# Tuning a minibinder against a GDSL-like lipase/acylhydrolase

The starting design is a 63-residue minibinder whose three helices rest against helices and loops of a GDSL-like lipase/acylhydrolase from Bacteroidota.

Target sequence: MKHLFVLSLFISCFFITHAQEHTEQPIRPDAVFMGNSITQNWRNFHPDFFTRNNFVGKGIGGEVTLQMLARFRRDVISLNPKVLVILAGTNDIAQNQGYVTHRQIMDNIASMVDLAHFNNIRVILCSVLPAYSYRWRPDEFNQTVRPAEAIQRLNGMIRKYALEHDCAYVDFWTPMSDDKGGMKDGLSSDGVHPHPDAYFFMEELITPVIQQLCMQ

Starting binder: MTQLERAAELLSFADIRFNIASLERFVERYGKRGSSKNIARRMAKDAKEFKAILKELEESSDD

Computed backbone of the complex, before any changes:
Amino acid sequence: MKHLFVLSLFISCFFITHAQEHTEQPIRPDAVFMGNSITQNWRNFHPDFFTRNNFVGKGIGGEVTLQMLARFRRDVISLNPKVLVILAGTNDIAQNQGYVTHRQIMDNIASMVDLAHFNNIRVILCSVLPAYSYRWRPDEFNQTVRPAEAIQRLNGMIRKYALEHDCAYVDFWTPMSDDKGGMKDGLSSDGVHPHPDAYFFMEELITPVIQQLCMQ
Amino acid sequence: MTQLERAAELLSFADIRFNIASLERFVERYGKRGSSKNIARRMAKDAKEFKAILKELEESSDD
């Protein structure tokens, strides 16, 4: 009698809690987009893309990968998304927080992947978008760093990491680049940040990949 | 060699087909918008170039 009553209470509490979770709390995001100003602008220019798909934009302008890693629990893990999209690295190459090596950039990305996988979050790694120069840096910086070549080298490392560590890879770089490794004419006004309408193309490229991972 | 020809040396046939499909969906959905017309024209050209590259690669792989 007492054991059956206690079991009935546990079963009832379980169903009430489970139903309450499904009806009173936000739906688990299908994807969280971690990134910098490119991701921040995406959310700001195309809010309907995020709300319509159950996506959450977590871009912060100017951020390097170490800053993204520092807020990863607050902005990714706490939301418990099905998929994490990482679009990061251009501000590291631009040295917004001082010089870092490509290995250090990749280690920060790898740490975010490890945290996501530990929490059963699927990961998409994106190529860094093409940029020939960073206009907030002097000409001497751009001549020395050579962003187009530095980006391509980082993208090779990101692609290799994705293939070796159970991440999907989305290549924005190839269809968005010109013959010099910069942004194609018309896709950006400053050679770094996409034009608002260029995000429609990025959405066509990434949305099927997110949807496929959500179905797994 | 064009940028797309260089990129195709690093891409699988499946990746090239995926890029073609994504470019064509963009052109279909947004190609008539005034603000997207120049971007869509460029993307339509790239889709044609990728199709030509894919055809050449597929014909070579059959030999």

Binder helix 2 lays Phe18, Ser22, Leu23, Phe26 and Tyr30 over the target's hydrophobic Phe200, Phe201, Leu205 and Val209, while its Arg25 and Arg29 pair with target Glu204. Helix 3 meets target Asp197 and the loop from Lys184 to Leu187, and helix 1 reaches the stretch from Thr174 to Asp179. Below, residues numbered up to 63 are the binder's, and higher numbers are the target's. All structures and outcomes here come from computation, not measurement.

1. Is it correct to say that Q3T outperforms the starting design? Prediction: No, the two are on par. Gln3 hydrogen-bonds to target Ser177 and the Thr174 backbone. The shorter threonine instead bonds to the Asp178 backbone and rests against Trp173, keeping the backbone link to Asp179. The exchange looks even, and the start remains the incumbent, the best design so far.

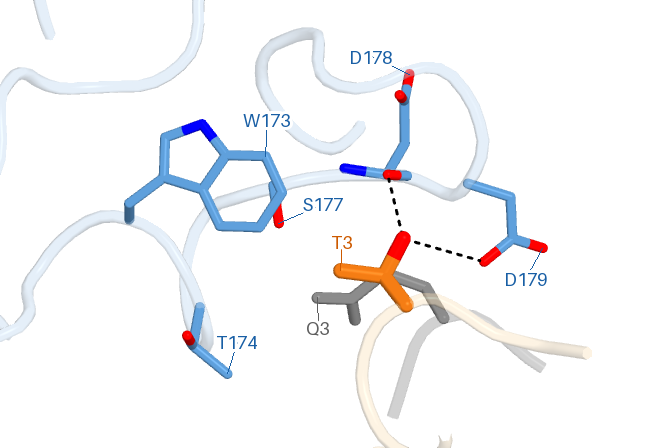
Q3T, with the old side chain in gray, the new one in orange, and target Trp173, Thr174, Ser177, Asp178 and Asp179 in blue. Here and below, any dashes link polar atoms that lie close in one sampled model; a bond that most other predictions lack is treated as absent in the text.

2. Is R6A+R42Y something you would regret ordering? Prediction: Not really; modelled binding is about unchanged. The two arginines give up hydrogen bonds to the backbones of target Asp179 and Asp185, although Tyr42 still lies against Asp185. Neither bond seems essential here, and the incumbent stays.

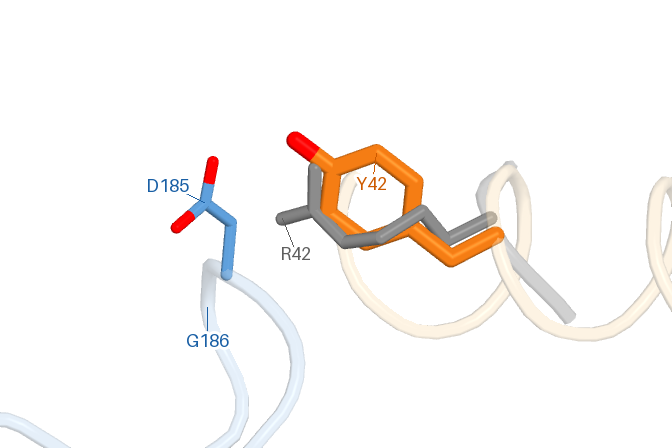
R42Y beside target Asp185 and Gly186.

3. Does D15E+N38K make the association less stable? Prediction: No, it is expected to become far more stable. Asp15 has no lasting target contact, whereas glutamate, one methylene longer, forms a salt bridge with target Arg159. Position 38 makes no steady contact before or after. The added reach is a plausible explanation, though the substitutions are not tested separately. Both carry forward.

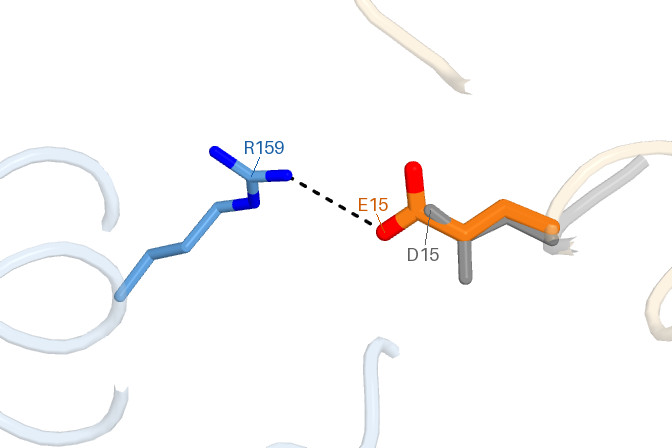
D15E beside target Arg159.

4. Does F50N outperform the incumbent? Prediction: No, it performs about equally. Phe50 only grazes target Thr174, and asparagine loses that touch. Elsewhere, new contacts with target Arg159 and Pro175 may offset two hydrogen bonds lost by Gln3. Phe50 stays.

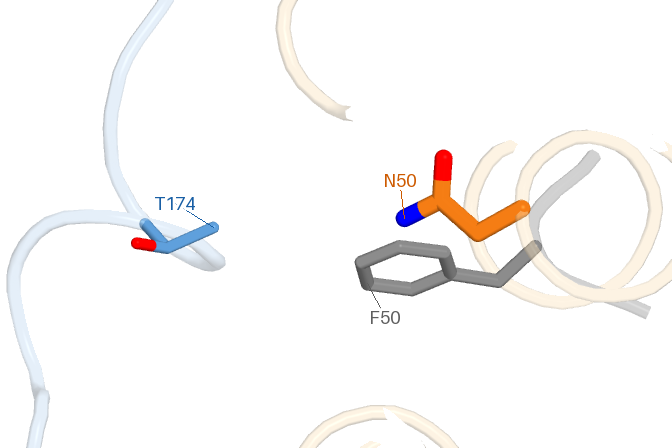
F50N near target Thr174.

5. Would you regret ordering R29M+I39W? Prediction: Probably; computed binding gets far worse. In the incumbent, Arg29 pairs with target Glu204, and Ile39 fits against Gly186, Leu187 and Asp197. The variant cannot be placed reliably on the target, so its contacts are unknown. Methionine removes a charge and tryptophan may be too bulky for that niche, but either could be responsible. Neither is kept.

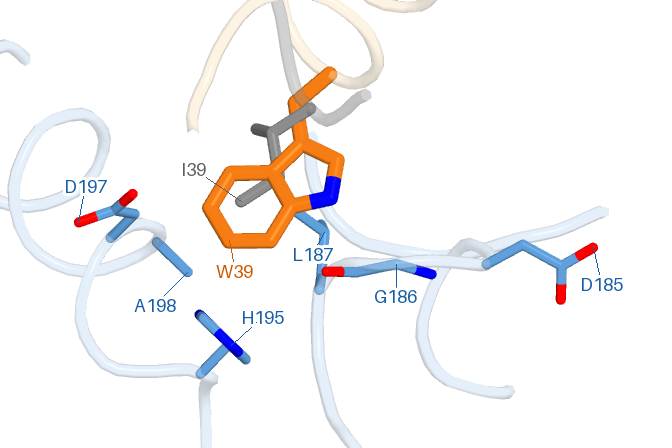
I39W among target Gly186, Leu187, His195 and Asp197.

6. Does S22A destabilize the complex? Prediction: No, the modelled association becomes more stable. Ser22 sits against target Leu205, and alanine keeps that contact while also touching Glu204. A methyl group probably suits this largely nonpolar spot better than a hydroxyl, and alanine also favors a helix. Ala22 joins the incumbent.

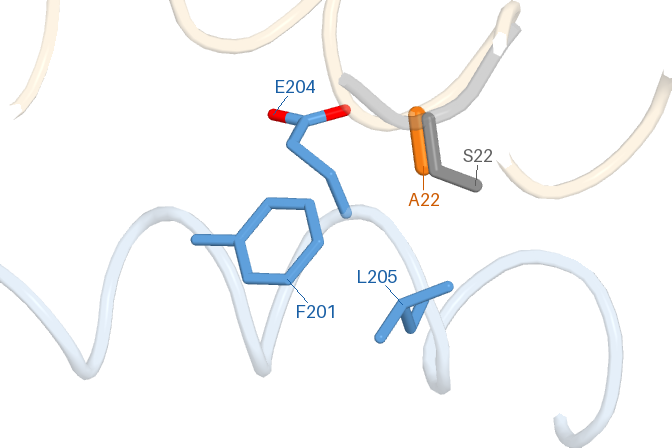
S22A with target Phe201, Glu204 and Leu205.

7. Is it fair to say that F18Q+L23A beats the incumbent? Prediction: Yes, it comes out ahead. Phe18 and Leu23 lean on target Leu205 and Phe201 respectively, and their replacements hardly reach them. Elsewhere, Leu11 gains contact with target Thr174, Asn19 with Pro175 and Ile39 with Ala198, while Gln3 and Arg6 each lose a contact. Less bulk may let the helices settle differently, since the local losses alone do not explain the gain. Both substitutions are kept.

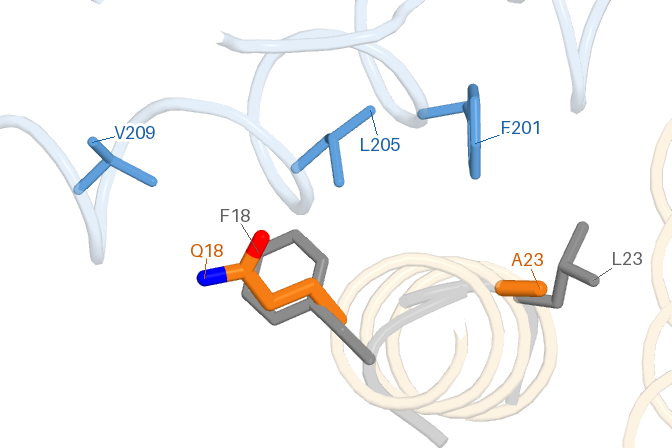
F18Q+L23A with target Phe201, Leu205 and Val209.

8. Is L4A+L10Y+D46F an order you would regret? Prediction: No, it improves predicted binding. Leu10 only brushes target Arg159, but Tyr10 lies against Gly156 and Arg159 and hydrogen-bonds to Arg159 and the Asn155 backbone. Position 46 trades a salt bridge with target Lys184 for packing against Thr174 and Pro175, while Ala4 loses a faint touch on Thr174. The two rings plausibly bury more surface, though no substitution can be credited alone. All three carry forward.

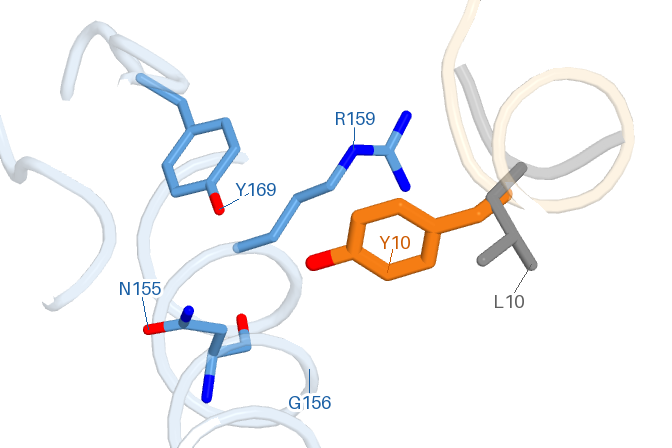
L10Y with target Asn155, Gly156, Arg159 and Tyr169.

9. Does Y30L+R33N make the association less stable? Prediction: Yes, its computed stability falls. Tyr30 and Arg33 both cover target Phe200. Leucine still reaches that ring, but the short asparagine does not, and Arg29 also loses packing against Glu204. Thinner cover over this patch is a likely cost, and the incumbent stands.

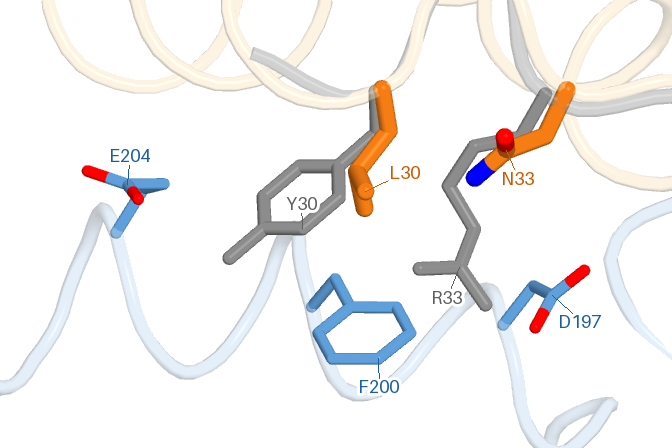
Y30L+R33N with target Asp197, Phe200 and Glu204.

10. Is it correct that N19I+F46H outperforms the incumbent? Prediction: No, it underperforms. Ile19 touches target Thr174 and Pro175 but cannot replace the hydrogen bond from Asn19 to Asp171. His46 keeps Pro175 and bonds to Lys184, yet loses phenylalanine's contact with Thr174. The lost polar partner, the more polar ring or both may matter. The pair is dropped.

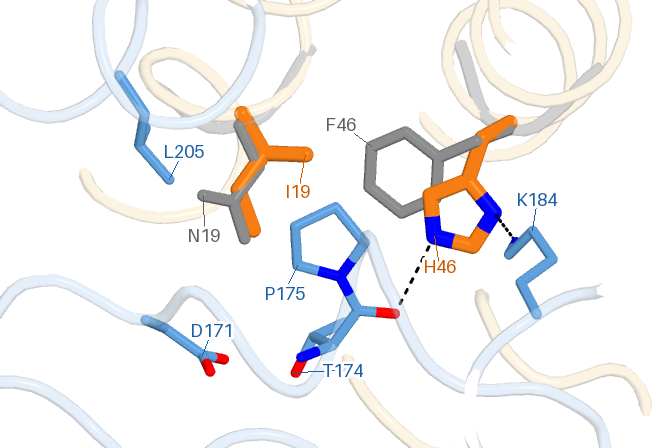
N19I+F46H with target Asp171, Thr174, Pro175 and Lys184.

11. Would ordering Y10H+N19H+F26L be cause for regret? Prediction: Probably; expected binding is much worse. Of the Tyr10 contacts, His10 retains only the backbone bond to target Arg159. His19 touches Asp171 without the former hydrogen bond, and Leu26 meets Phe200 and Phe201 with a smaller surface than phenylalanine offers. Lys38, which by now pairs with target Asp185, loses that salt bridge too. These losses may add up, and none of the substitutions is kept.

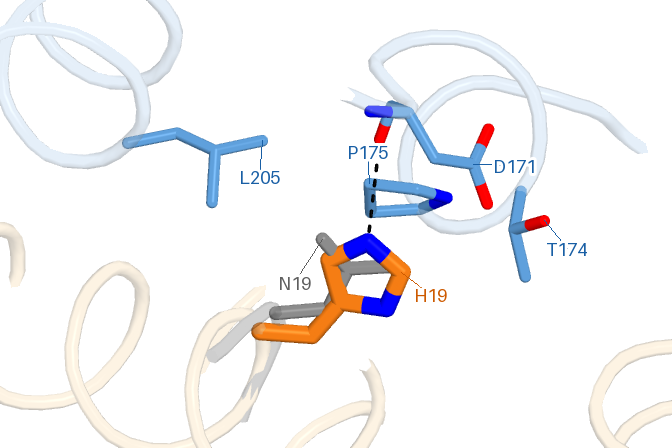
N19H with target Asp171, Thr174, Pro175 and Leu205.

12. Does Q3K+N19Q+S36A loosen the association? Prediction: No, modelled stability is about the same. Lys3 keeps the hydrogen bonds to target Thr174 and Ser177 but brings a like charge near Lys184. Gln19 preserves the bond to Asp171. Ala36 loses serine's side-chain bond to Asp197 while retaining the backbone one. Most partners survive, which may explain the tie, and the incumbent is unchanged.

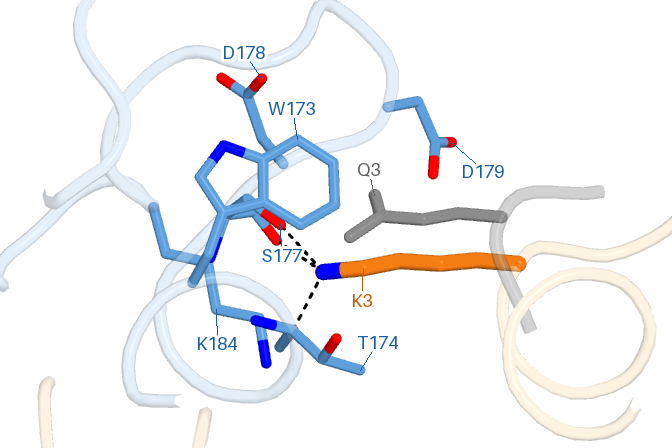
Q3K with target Thr174, Ser177, Asp179 and Lys184.

13. Can we say that L11A+A22D+R33K outperforms the incumbent? Prediction: No, it falls far behind. The binder adopts a different pose, with Asp22 beside target Ala70, Arg71 and Arg74. Position 11 loses Asp171 and Thr174, and position 33 loses Phe200. In the original pose, a carboxylate at 22 would face hydrophobic Phe201 and Leu205 and acidic Glu204, a plausible but untested cause of the move. The variant is set aside.

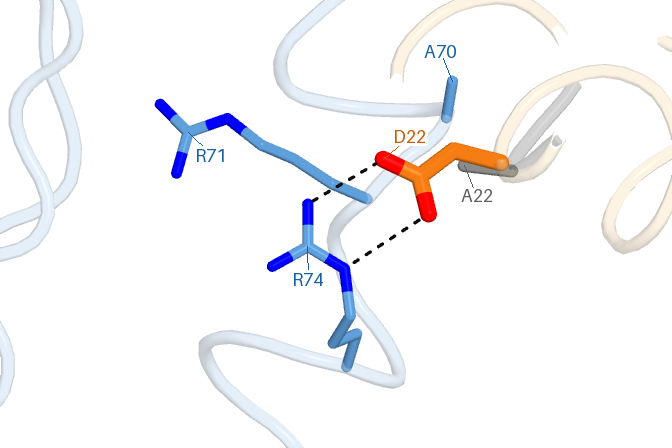
A22D with target Ala70, Arg71 and Arg74, the old binder laid onto the new pose.

14. Is R29Y something you would regret ordering? Prediction: Not really; computed binding holds level. Tyrosine still rests against target Glu204 but cannot form arginine's salt bridge. That bridge seems dispensable, perhaps because Arg25 pairs with the same glutamate. The incumbent keeps Arg29.

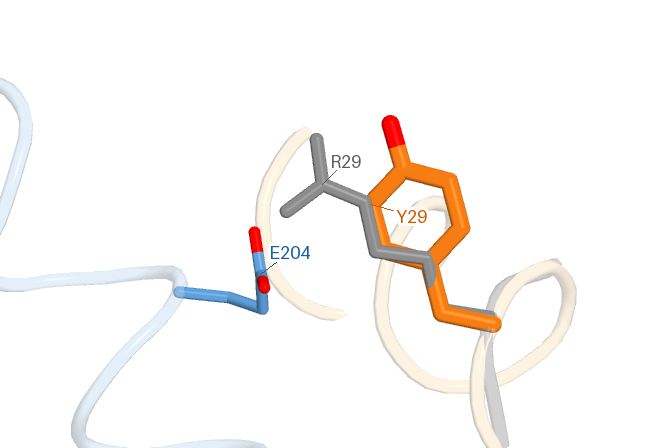
R29Y beside target Glu204.

15. Does Y10L+R42H make the complex less stable? Prediction: No, its expected stability is similar. Leu10 gives up tyrosine's side-chain contacts but keeps the backbone bond to target Arg159. His42 still bonds to the Asp185 backbone, losing the salt bridge and shifting its packing from Leu187 to Lys184. The contacts do not explain why so little changes, and the result cautions against crediting Tyr10 alone in step 8. The incumbent stays.

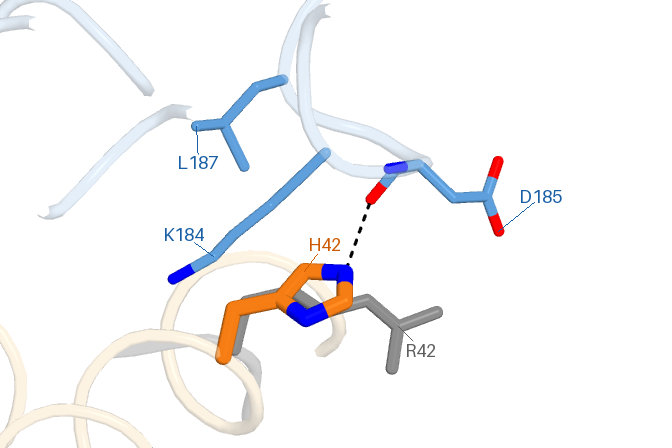
R42H with target Lys184, Asp185 and Leu187.

16. Is it correct to say that A4L+S36A outperforms the incumbent? Prediction: Yes, it does. The restored Leu4 just grazes target Thr174, which alanine does not reach, and Ala36 holds Asp197 through its backbone despite losing the hydroxyl. Gln3 gains a bond to the Asp178 backbone and Met43 regains Leu187, while Leu11 leaves Thr174. The benefit may be indirect, and S36A also appears in the tie at step 12, so neither substitution earns sole credit. Both are kept.

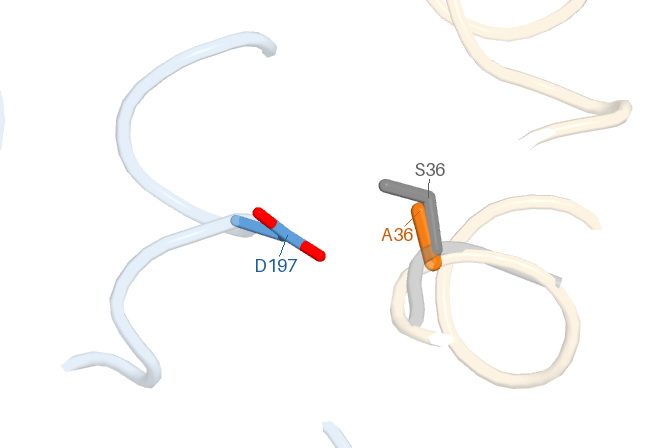
S36A beside target Asp197.

The best design overall comes from step 16 and is predicted to bind far better than the start, with a confidently modelled interface. It carries L10Y+D15E+F18Q+S22A+L23A+S36A+N38K+D46F.

Final binder: MTQLERAAEYLSFAEIRQNIAAAERFVERYGKRGSAKKIARRMAKFAKEFKAILKELEESSDD

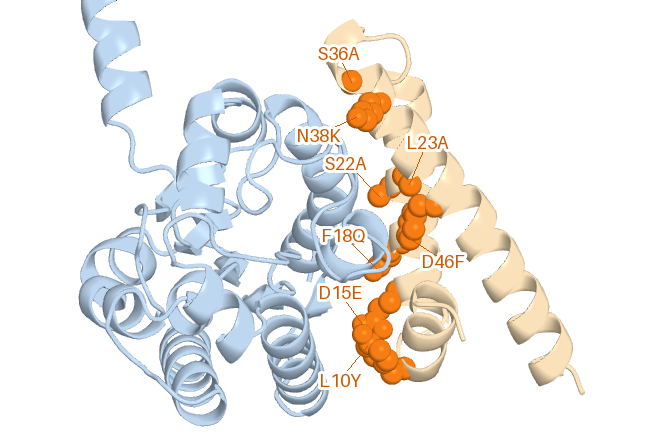
The final complex, with the target in pale blue, the binder in pale orange and side chains that differ from the start as orange spheres.

The predictions favor a binder that covers the target's Phe200, Phe201 and Leu205 with aromatic rings at 26 and 30, a long arginine at 33 and a small nonpolar residue at 22. More bulk is not always useful, since the smaller Gln18 and Ala23 are favored as a pair. On helix 3, Ile39, Met43 and Phe46 extend the nonpolar contact across target Leu187, Pro175 and Thr174.

Around that core, the predictions favor polar groups that reach their partners: Glu15 for target Arg159, an amide at 19 for Asp171, Arg25 for Glu204, Lys38 for Asp185, and Ser35 and the backbone at 36 for Asp197. Positions 3, 6, 10, 29, 42 and 50 tolerate at least some change. The things to avoid, each inferred from combined substitutions, are a negative charge at 22, a very large ring at 39, loss of the hydrogen bond at 19 and shorter side chains around target Phe200.